A phenylalanine on a β-strand, flanked by tryptophans and a ring of loops, marks the site considered here. The target is a DUF1349 domain-containing protein from Sar, and the binder is a 93-residue helical miniprotein. All structures and changes in binding are computed from modelled interfaces, not measured.

Target sequence: MDDVRSFADTRLVWHCEASHEMKGDELVVRPRPGSDFWRRTFYSPVLVKDDGCALIAPVSREATMEIAFTLGAVSQFDQAGAVVRVDEETWVKAGLEYVDGQPRLSVVATNGVSDWSTQPWGSTSLRLRIHKVHPPQGAAVVVEASSGAEAAAWQLVRIASLGSEATWGMGVFAAAPLANQEGCTATFHSIEIGEKKPTSHDPDLPADHGGR

Starting binder sequence: LTLNLARATIREYIDWMRRAADELLATAARLGDGSALAERMREVAQIARDFAQYLEDNSDPGGTVKDMSPSAREFQMMQIYYNVQDLLEEAAR

The two are predicted to dock like this:
């Protein structure tokens, strides 16, 4: 199976397609107002949303996806990043989310119900590496982040158990949960989905920046 | 029954939630006591009224809510708003 290296790759298929255009090799997406990915957790009344837009390719093997993007947020909770999605109950989104005036590195892992983490991020741009891994105890997602320079060290953000070793949709997403009109932009600068690469967490391989 | 969630004031949130609760309760009464949809409508109406009262009691004239960030109140509003829309759409089918 050849690597995905372009947003024009025909293996990439829309889930809940949103307004979008190609600008050169970059994909610009404008998520639909009111769209989100969330499942049940914590808040009352219970909310289930599976109408965030995503452009995803089927991946059955162990794999690494790398993306680089810039979030142009306008409203609270405007968001963009990488997604792995099996079905409406089983997915992980990782990216930038605009919360109280600041971009935050945000990860939601959902196995029937959502589990959300955030941390400060000092920029509206982010590089992500998302690994689909198949250890004997079950399939997992490993999320790594970088400040955007190609040589910058990858930092572990999240490891999450996710369903089974079945085929996953892997790709990019955006959502604008609170917006009532278009304004959020997600500019995806690059995508690569290929054979699994070593993580910065693998004990038998050096990290990209070794002793740093 | 619409609201600009991203731009609404606290007063607009309060007023909207009270109107939404009234509409849910009126619709629940028409559906009857044996309806699961009506029961869900009554539950969401009570949540909306409680949050409206909380905002009324805890906001200041400048629009700050005591001990509650903008994201916290806006997330709660989003949960209520979309549940109200879904319930009213389901009842209209």
């Amino acid at each position: 199976m050849d690597d995905v290296r372009s947003f024009a790759d025909t293996r990439l298929v829309w889930h809940c397609e949103a307004s979008h255009e190609m600008k050169g090799d970059e994909l610009v997406v404008r998520p639909r107002p009111g769209s989100d990915f969330w499942r049940r957790t914590f808040y009352s009344p219970v909310l289930v949303k599976d109408d965030g837009c995503a452009l995803i390719a089927p991946v059955s093997r162990e794999a690494t996806m790398e993306i680089a993007f810039t979030l142009g947020a306008v409203s609270q909770f405007d968001q963009a990043g990488a997604v792995v999605r099996v079905d409406e109950e089983t997915w992980v989104k990782a990216g930038l989310e605009y919360v109280d005036g600041q971009p935050r590195l945000s990860v939601v892992a959902t196995n029937g119900v959502s589990d959300w983490s955030t941390q400060p991020w000092g920029s509206t741009s982010l590089r992500l590496r998302i690994h689909k891994v198949h250890p004997p105890q079950g399939a997992a997602v490993v999320v790594e982040a970088s400040s955007g320079a190609e040589a910058a060290a990858w930092q572990l953000v999240r490891i999450a158990s996710l369903g089974s070793e079945a085929t996953w949709g892997m790709g990019v997403f955006a959502a604008a949960p609170l917006a009532n009109q278009e304004g959020c932009t997600a500019t995806f600068h690059s995508i690569e989905i290929g054979e699994k690469k070593p993580t910065s967490h693998d004990p038998d391989l050096p990290a990209d920046h070794g002793g740093r | 029954l619409t609201l600009n969630l991203a731009r609404a004031t606290i007063r607009e949130y309060i007023d909207w939630m009270r109107r939404a609760a009234d509409e849910l309760l009126a619709t629940a009464a028409r559906l009857g006591d044996g309806s699961a949809l009506a029961e869900r409508m009554r539950e969401v109406a009570q949540i909306a009224r409680d949050f409206a009262q909380y905002l009324e009691d805890n906001s200041d004239p400048g629009g700050t809510v005591k001990d509650m960030s903008p994201s916290a109140r806006e997330f709660q509003m989003m949960q209520i708003y979309y549940n109200v829309q879904d319930l009213l759409e389901e009842a209209a089918r």

The binder lays its third helix across target Phe77, supported by its second helix and N-terminal loop. Swaps are always in the binder, and the contacts listed for them are on the target. Each variant is built on and compared with the reference, the best design so far, initially the starting one.

The first variant combines p.Glu74Arg, p.Gln79Glu and p.Tyr82Leu in the third helix. Glu74 hydrogen-bonds to target Gln76, Gln79 rests on Tyr43 and Leu47, and Tyr82 hydrogen-bonds to the Pro177 backbone. Of the two designs, the reference is by far the better predicted binder. The variant cannot be placed reliably, perhaps partly because leucine cannot make tyrosine's bond.

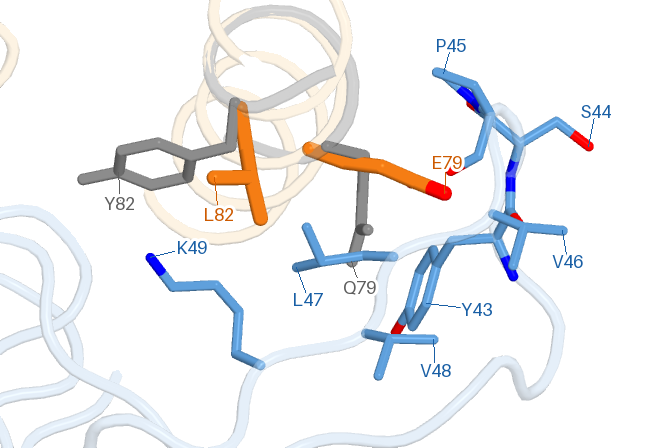
Swaps p.Gln79Glu and p.Tyr82Leu near target Tyr43 and Leu47, overlaid on the earlier pose, with old side chains gray, new ones orange and target residues blue. The close-ups each come from a single predicted structure, whose polar contacts are dashed; only those that persist from model to model count as bonds in the text.

In p.Pro70Phe, p.Ile80Met and p.Asn83Asp, the proline grazes target Asp100, the other two residues touch Pro45, and Asn83 also bonds to the Val46 backbone. These swaps greatly weaken predicted binding, leaving the pose uncertain. Aspartate lacks asparagine's hydrogen-bond donor, which may matter here.

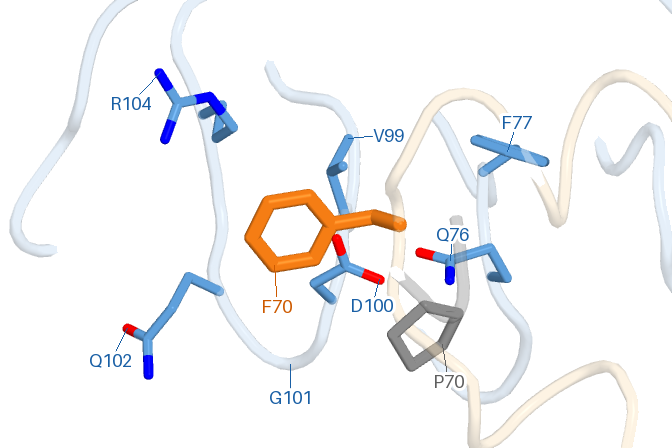
Swap p.Pro70Phe near target Gln76 and Asp100, overlaid on the earlier pose.

Next, p.Ser71Tyr, p.Glu74Trp and p.Phe75Lys replace hydrogen-bond partners of target Asp100 and Gln76, and a ring nestled among Trp38, Tyr43 and Phe77. Predicted binding moves sharply downward. No dependable complex emerges; a charge in that aromatic pocket is plausibly costly, as is bulk beside it.

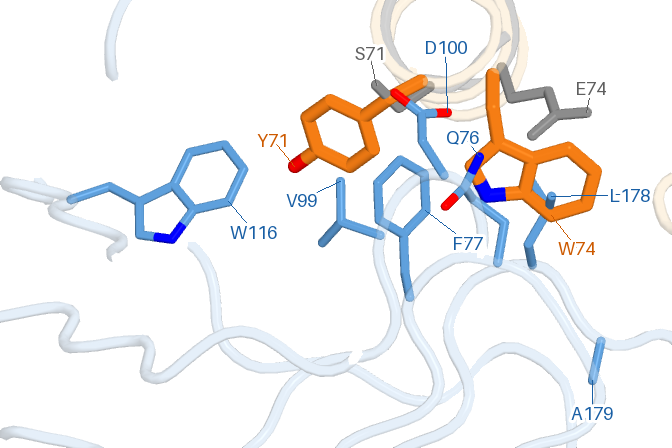
Swaps p.Ser71Tyr and p.Glu74Trp near target Gln76 and Asp100, overlaid on the earlier pose.

Swaps p.Phe75Tyr, p.Gln79Glu and p.Ile80Met alter that ring and the residues touching target Leu47 and Pro45. The reference wins the computed comparison easily. The variant's placement is doubtful, though glutamate might be unwelcome near the target's acidic Asp36.

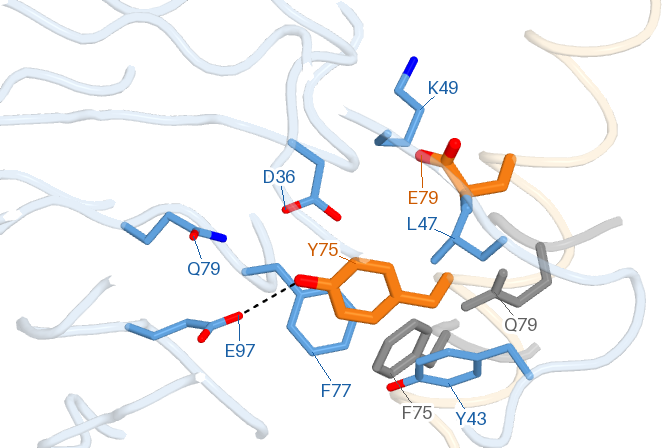
Swaps p.Phe75Tyr and p.Gln79Glu near target Asp36, Tyr43 and Leu47.

With p.Leu5Ile, p.Met78Lys and p.Ile80Leu, the variant changes a loop contact with target Leu178, a methionine against Phe77, Pro177 and Leu178, and the Pro45 contact. This combination weakens modelled binding severely. Without a trustworthy pose, the cause cannot be assigned.

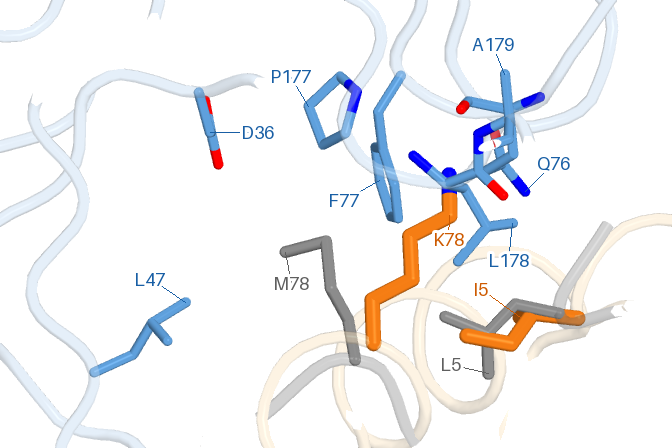
Swaps p.Met78Lys and p.Leu5Ile near target Phe77 and Leu178, overlaid on the earlier pose.

Swaps p.Asn4Asp, p.Tyr13Glu and p.Pro70Glu affect a contact with target Asn180, a first-helix residue with no stable contact, and the proline near Asp100. Predicted binding moves in neither direction, and the reference stays. Asp4 still meets Asn180, Glu70 approaches the like-charged Asp100, and binder Ala6 leaves Leu178. These peripheral positions seem forgiving.

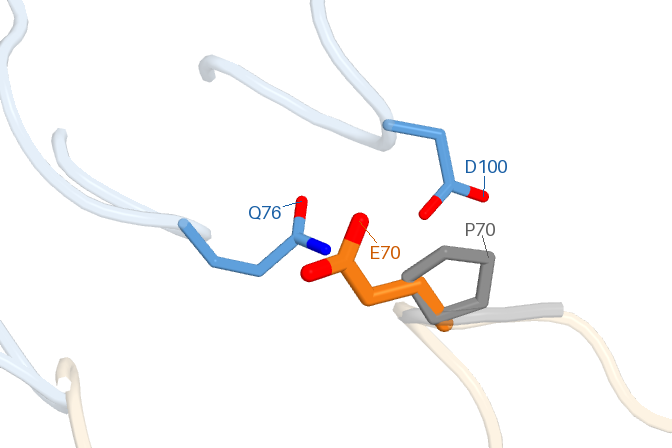
Swap p.Pro70Glu near target Gln76 and Asp100.

The set p.Ala6Ser, p.Met78Leu and p.Tyr82Arg replaces residues gathered around target Pro177 and Leu178. Between variant and reference, the prediction strongly favors the reference. The pose is unresolved; thinner hydrophobic cover over this loop is one possible cause.

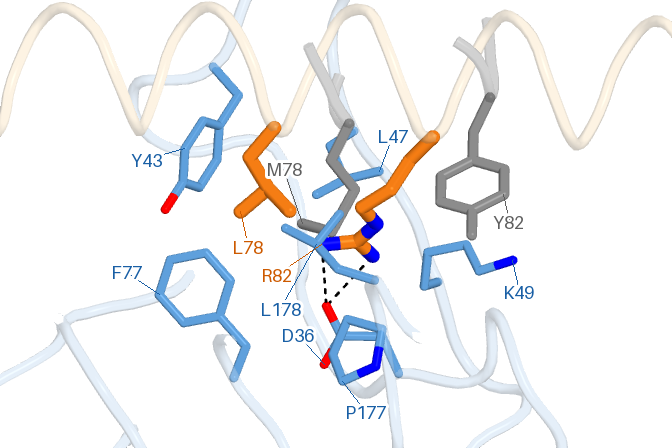
Swaps p.Tyr82Arg and p.Met78Leu near target Pro177 and Leu178.

In p.Leu5Ile, p.Ile47Leu and p.Phe75Val, the original residues touch target Leu178, the Ser44–Pro45 loop and the aromatic pocket, respectively. The swaps greatly reduce expected binding, and no clear arrangement is found. Valine is probably too short for the pocket.

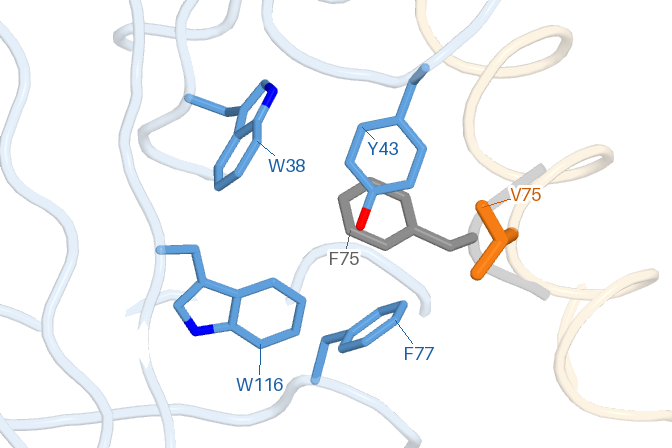
Swap p.Phe75Val near target Trp38, Tyr43, Phe77 and Trp116.

Swaps p.Glu74Asp, p.Phe75Leu and p.Tyr82Leu shorten the partner of target Gln76 and remove the rings facing Phe77 and Pro177. The computed direction is steeply downward. Placement is again uncertain, consistent with leucine being a poor substitute for a flat ring.

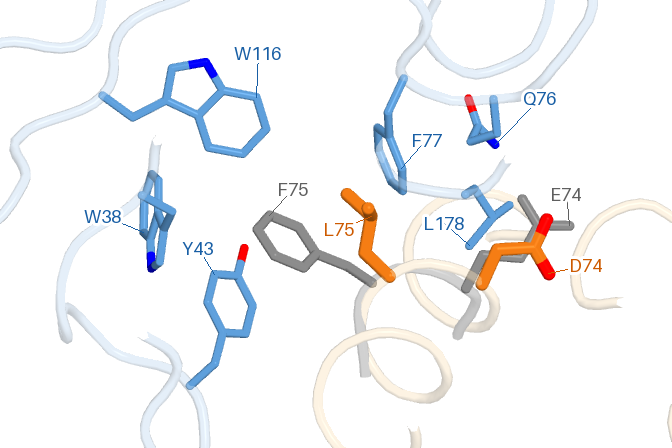
Swaps p.Phe75Leu and p.Glu74Asp near target Gln76 and Phe77, overlaid on the earlier pose.

Next, p.Asn4Ser, p.Gln79Tyr and p.Ile80Met change contacts with target Asn180, Tyr43 and Pro45. The reference is much the better predicted binder. No credible pose shows why, although tyrosine may crowd the target's loop.

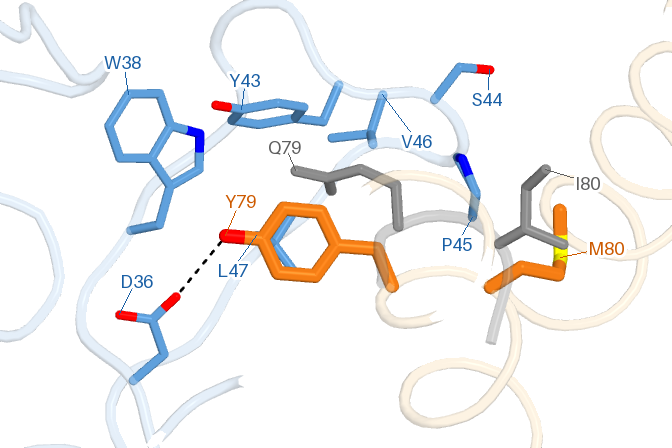
Swaps p.Gln79Tyr and p.Ile80Met near target Tyr43 and Pro45.

Swaps p.Ile47Val, p.Ser71Lys and p.Gln76Glu replace a second-helix contact with target Pro45 and hydrogen-bond partners of Asp100 and the Ser44 backbone. They weaken predicted binding heavily, leaving the complex ill-defined. Lysine may not fit where serine does, and glutamate cannot donate a bond as glutamine can.

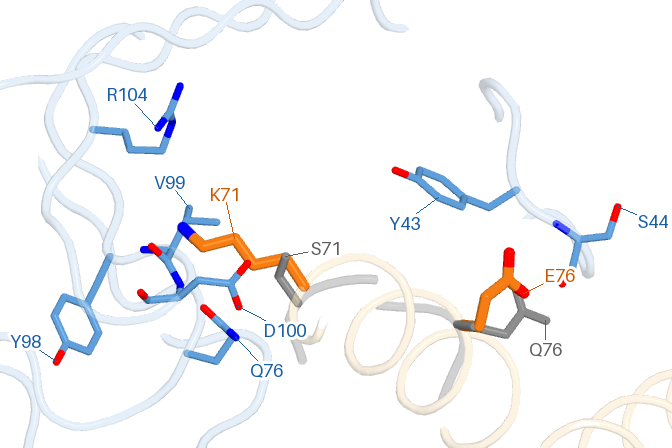
Swaps p.Ser71Lys and p.Gln76Glu near target Ser44 and Asp100, overlaid on the earlier pose.

The combination p.Phe75Tyr, p.Gln79Ser and p.Tyr82His changes the pocket ring and the residues against target Leu47 and Pro177. Predicted binding moves upward, and this variant becomes the reference. Tyr75 hydrogen-bonds to target Asp36 but leaves Trp38, and Ser79 bonds to the Pro45 backbone. His82 only brushes its surroundings, and binder Ile47 loses Ser44. The new bonds may outweigh these losses, with the small serine letting the helix approach the loop.

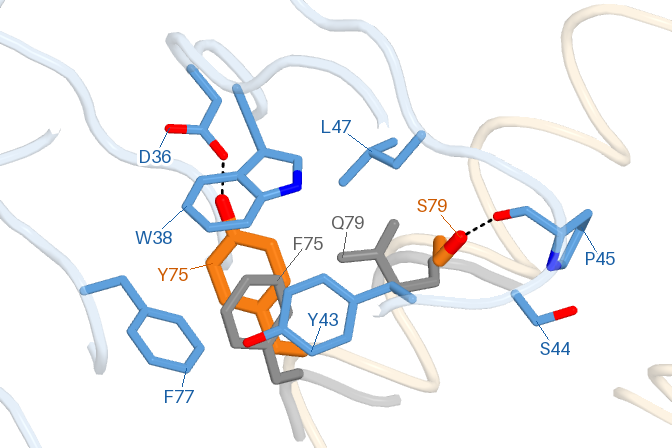
Swaps p.Phe75Tyr and p.Gln79Ser near target Asp36, Tyr43 and Pro45.

On this background, p.Ala6Trp, p.Ser71Arg and p.Gln76Ser replace residues meeting target Leu178, Asp100 and Ser44. The reference comes out far ahead in predicted binding. Trp6 lies against target Ser75 and Gln76, Ser76 scarcely reaches Ser44, and binder Glu74 loses its bond to target Gln76. Arg71 forms a salt bridge with Asp100 but gives up serine's hydrogen bonds and Phe77 contact, so complementary charge apparently cannot make up for the disturbed fit.

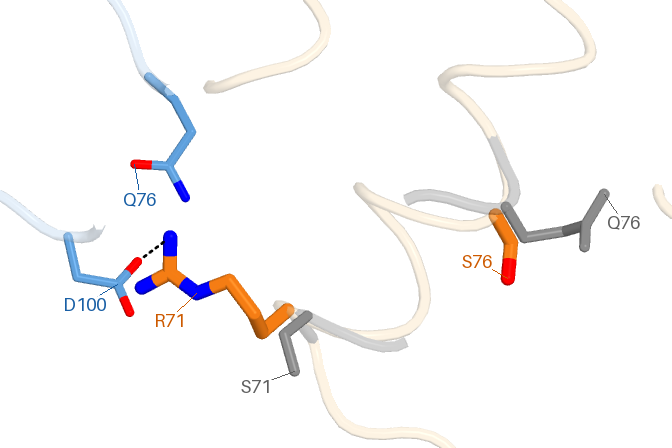
Swaps p.Ser71Arg and p.Gln76Ser with target Gln76 and Asp100, the old binder overlaid on the new pose.

In p.Arg7Ile, p.Val44Ala and p.Tyr75Phe, the outgoing residues skim target Gln181, touch Pro45 and bond to Asp36, respectively. The swaps sharply weaken modelled binding. The binder shifts: Ile7 and Ala44 make no stable contact, Phe75 merely grazes target Trp121, and binder Ser79 and Asn83 lose their backbone partners. Since phenylalanine fits the pocket in the starting design, lost support at Pro45 may contribute.

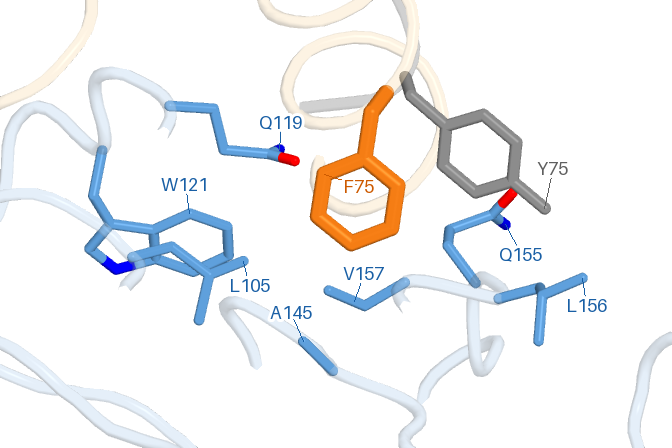
Swap p.Tyr75Phe near target Trp121, the old binder overlaid on the new pose.

Swaps p.Leu5Lys, p.Pro70Phe and p.Glu74Arg alter residues beside target Leu178, Asp100 and Gln76. Expected binding falls steeply, with no reliable pose. Both Phe70 and Arg74 have already appeared in poorly ranked variants, but neither is tested alone.

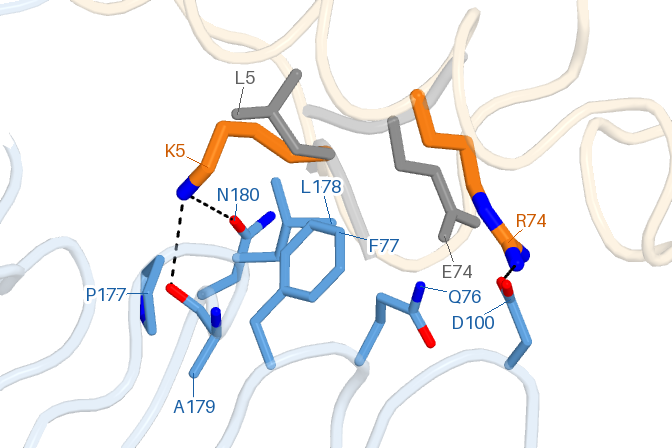
Swaps p.Glu74Arg and p.Leu5Lys near target Gln76 and Leu178.

The set p.Tyr75Phe, p.Met78Lys and p.His82Tyr replaces the partner of target Asp36, the methionine on Phe77 and Leu178, and the loosely engaged histidine. Of the two designs, the variant is the better predicted binder and becomes the reference. Phe75 contacts target Trp38, Tyr43, Phe77 and Trp116, while Lys78 forms a salt bridge with Asp36 and lies along Leu47 and Leu178. Tyr82 regains its Pro177 bond, and binder Ala6 gains a backbone bond to Leu178. Lysine plausibly takes over the aspartate, freeing the ring to fill the pocket. Its earlier appearance in a poor variant, alongside Gln79, Ile5 and Leu80, suggests that context matters.

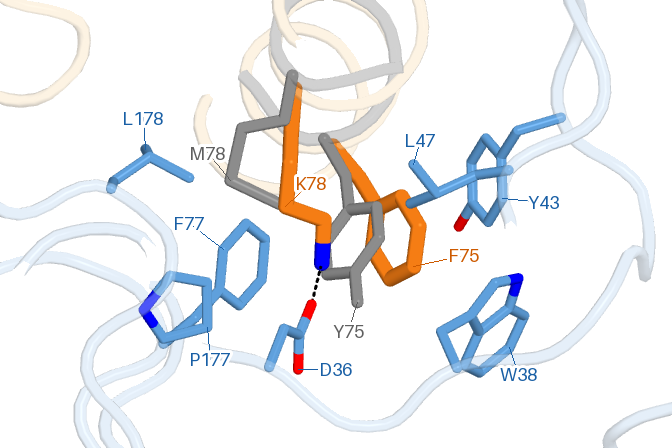
Swaps p.Tyr75Phe and p.Met78Lys near target Asp36, Trp38 and Phe77.

Swaps p.Leu3Ile, p.Asn4Lys and p.Ser69Ala involve loop residues that respectively lack stable contact, touch target Asn180 and skim Asp100. They leave predicted binding about as it is, so the reference stays. Ile3 brushes Asn180, Lys4 retains that contact, and Ala69 still skims Asp100. A new backbone bond from binder Leu5 to Asn180 brings no evident benefit.

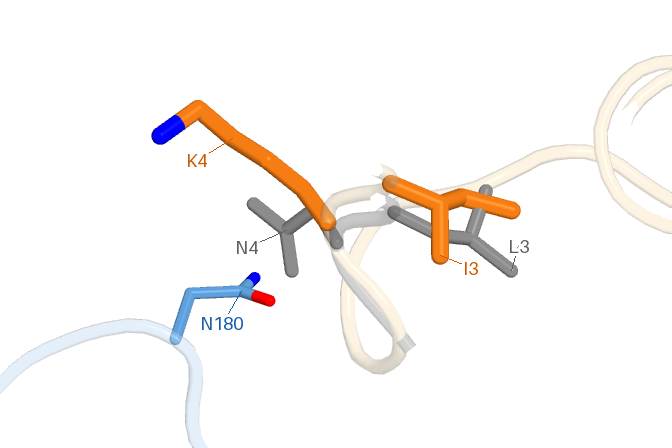
Swaps p.Asn4Lys and p.Leu3Ile near target Asn180.

The best design overall is therefore this reference, which differs from the start only by p.Met78Lys and p.Gln79Ser. Its interface is modelled confidently, and its predicted binding is far better than the start's.

Final binder sequence: LTLNLARATIREYIDWMRRAADELLATAARLGDGSALAERMREVAQIARDFAQYLEDNSDPGGTVKDMSPSAREFQMKSIYYNVQDLLEEAAR

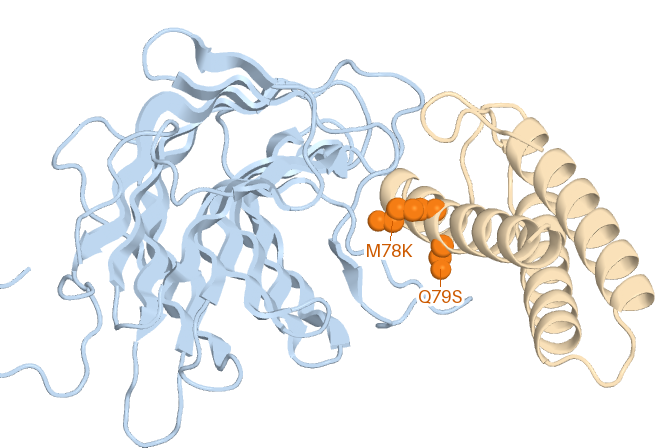
The final complex, with the target pale blue, the binder pale orange and side chains differing from the start as orange spheres.

Although no swap is isolated, the predictions favor an aromatic ring at binder position 75 against target Tyr43 and Phe77, best phenylalanine when Lys78 pairs with target Asp36. They favor small hydrogen-bonding serines at binder 71 and 79, facing Asp100 and Pro45. Binder Glu74 engages target Gln76, while binder Gln76, Tyr82 and Asn83 bond to the target's backbone. Hydrophobic binder residues at 44, 47 and 80 cover Pro45, and those at 5 and 6 cover Leu178. Binder position 4 tolerates either charge. The predictions argue against non-aromatic residues at 75, bulk at 71, glutamate or tyrosine at 79, and leucine or arginine at 82. Even conservative swaps at 80 appear only in poor variants, so isoleucine is the safer choice there.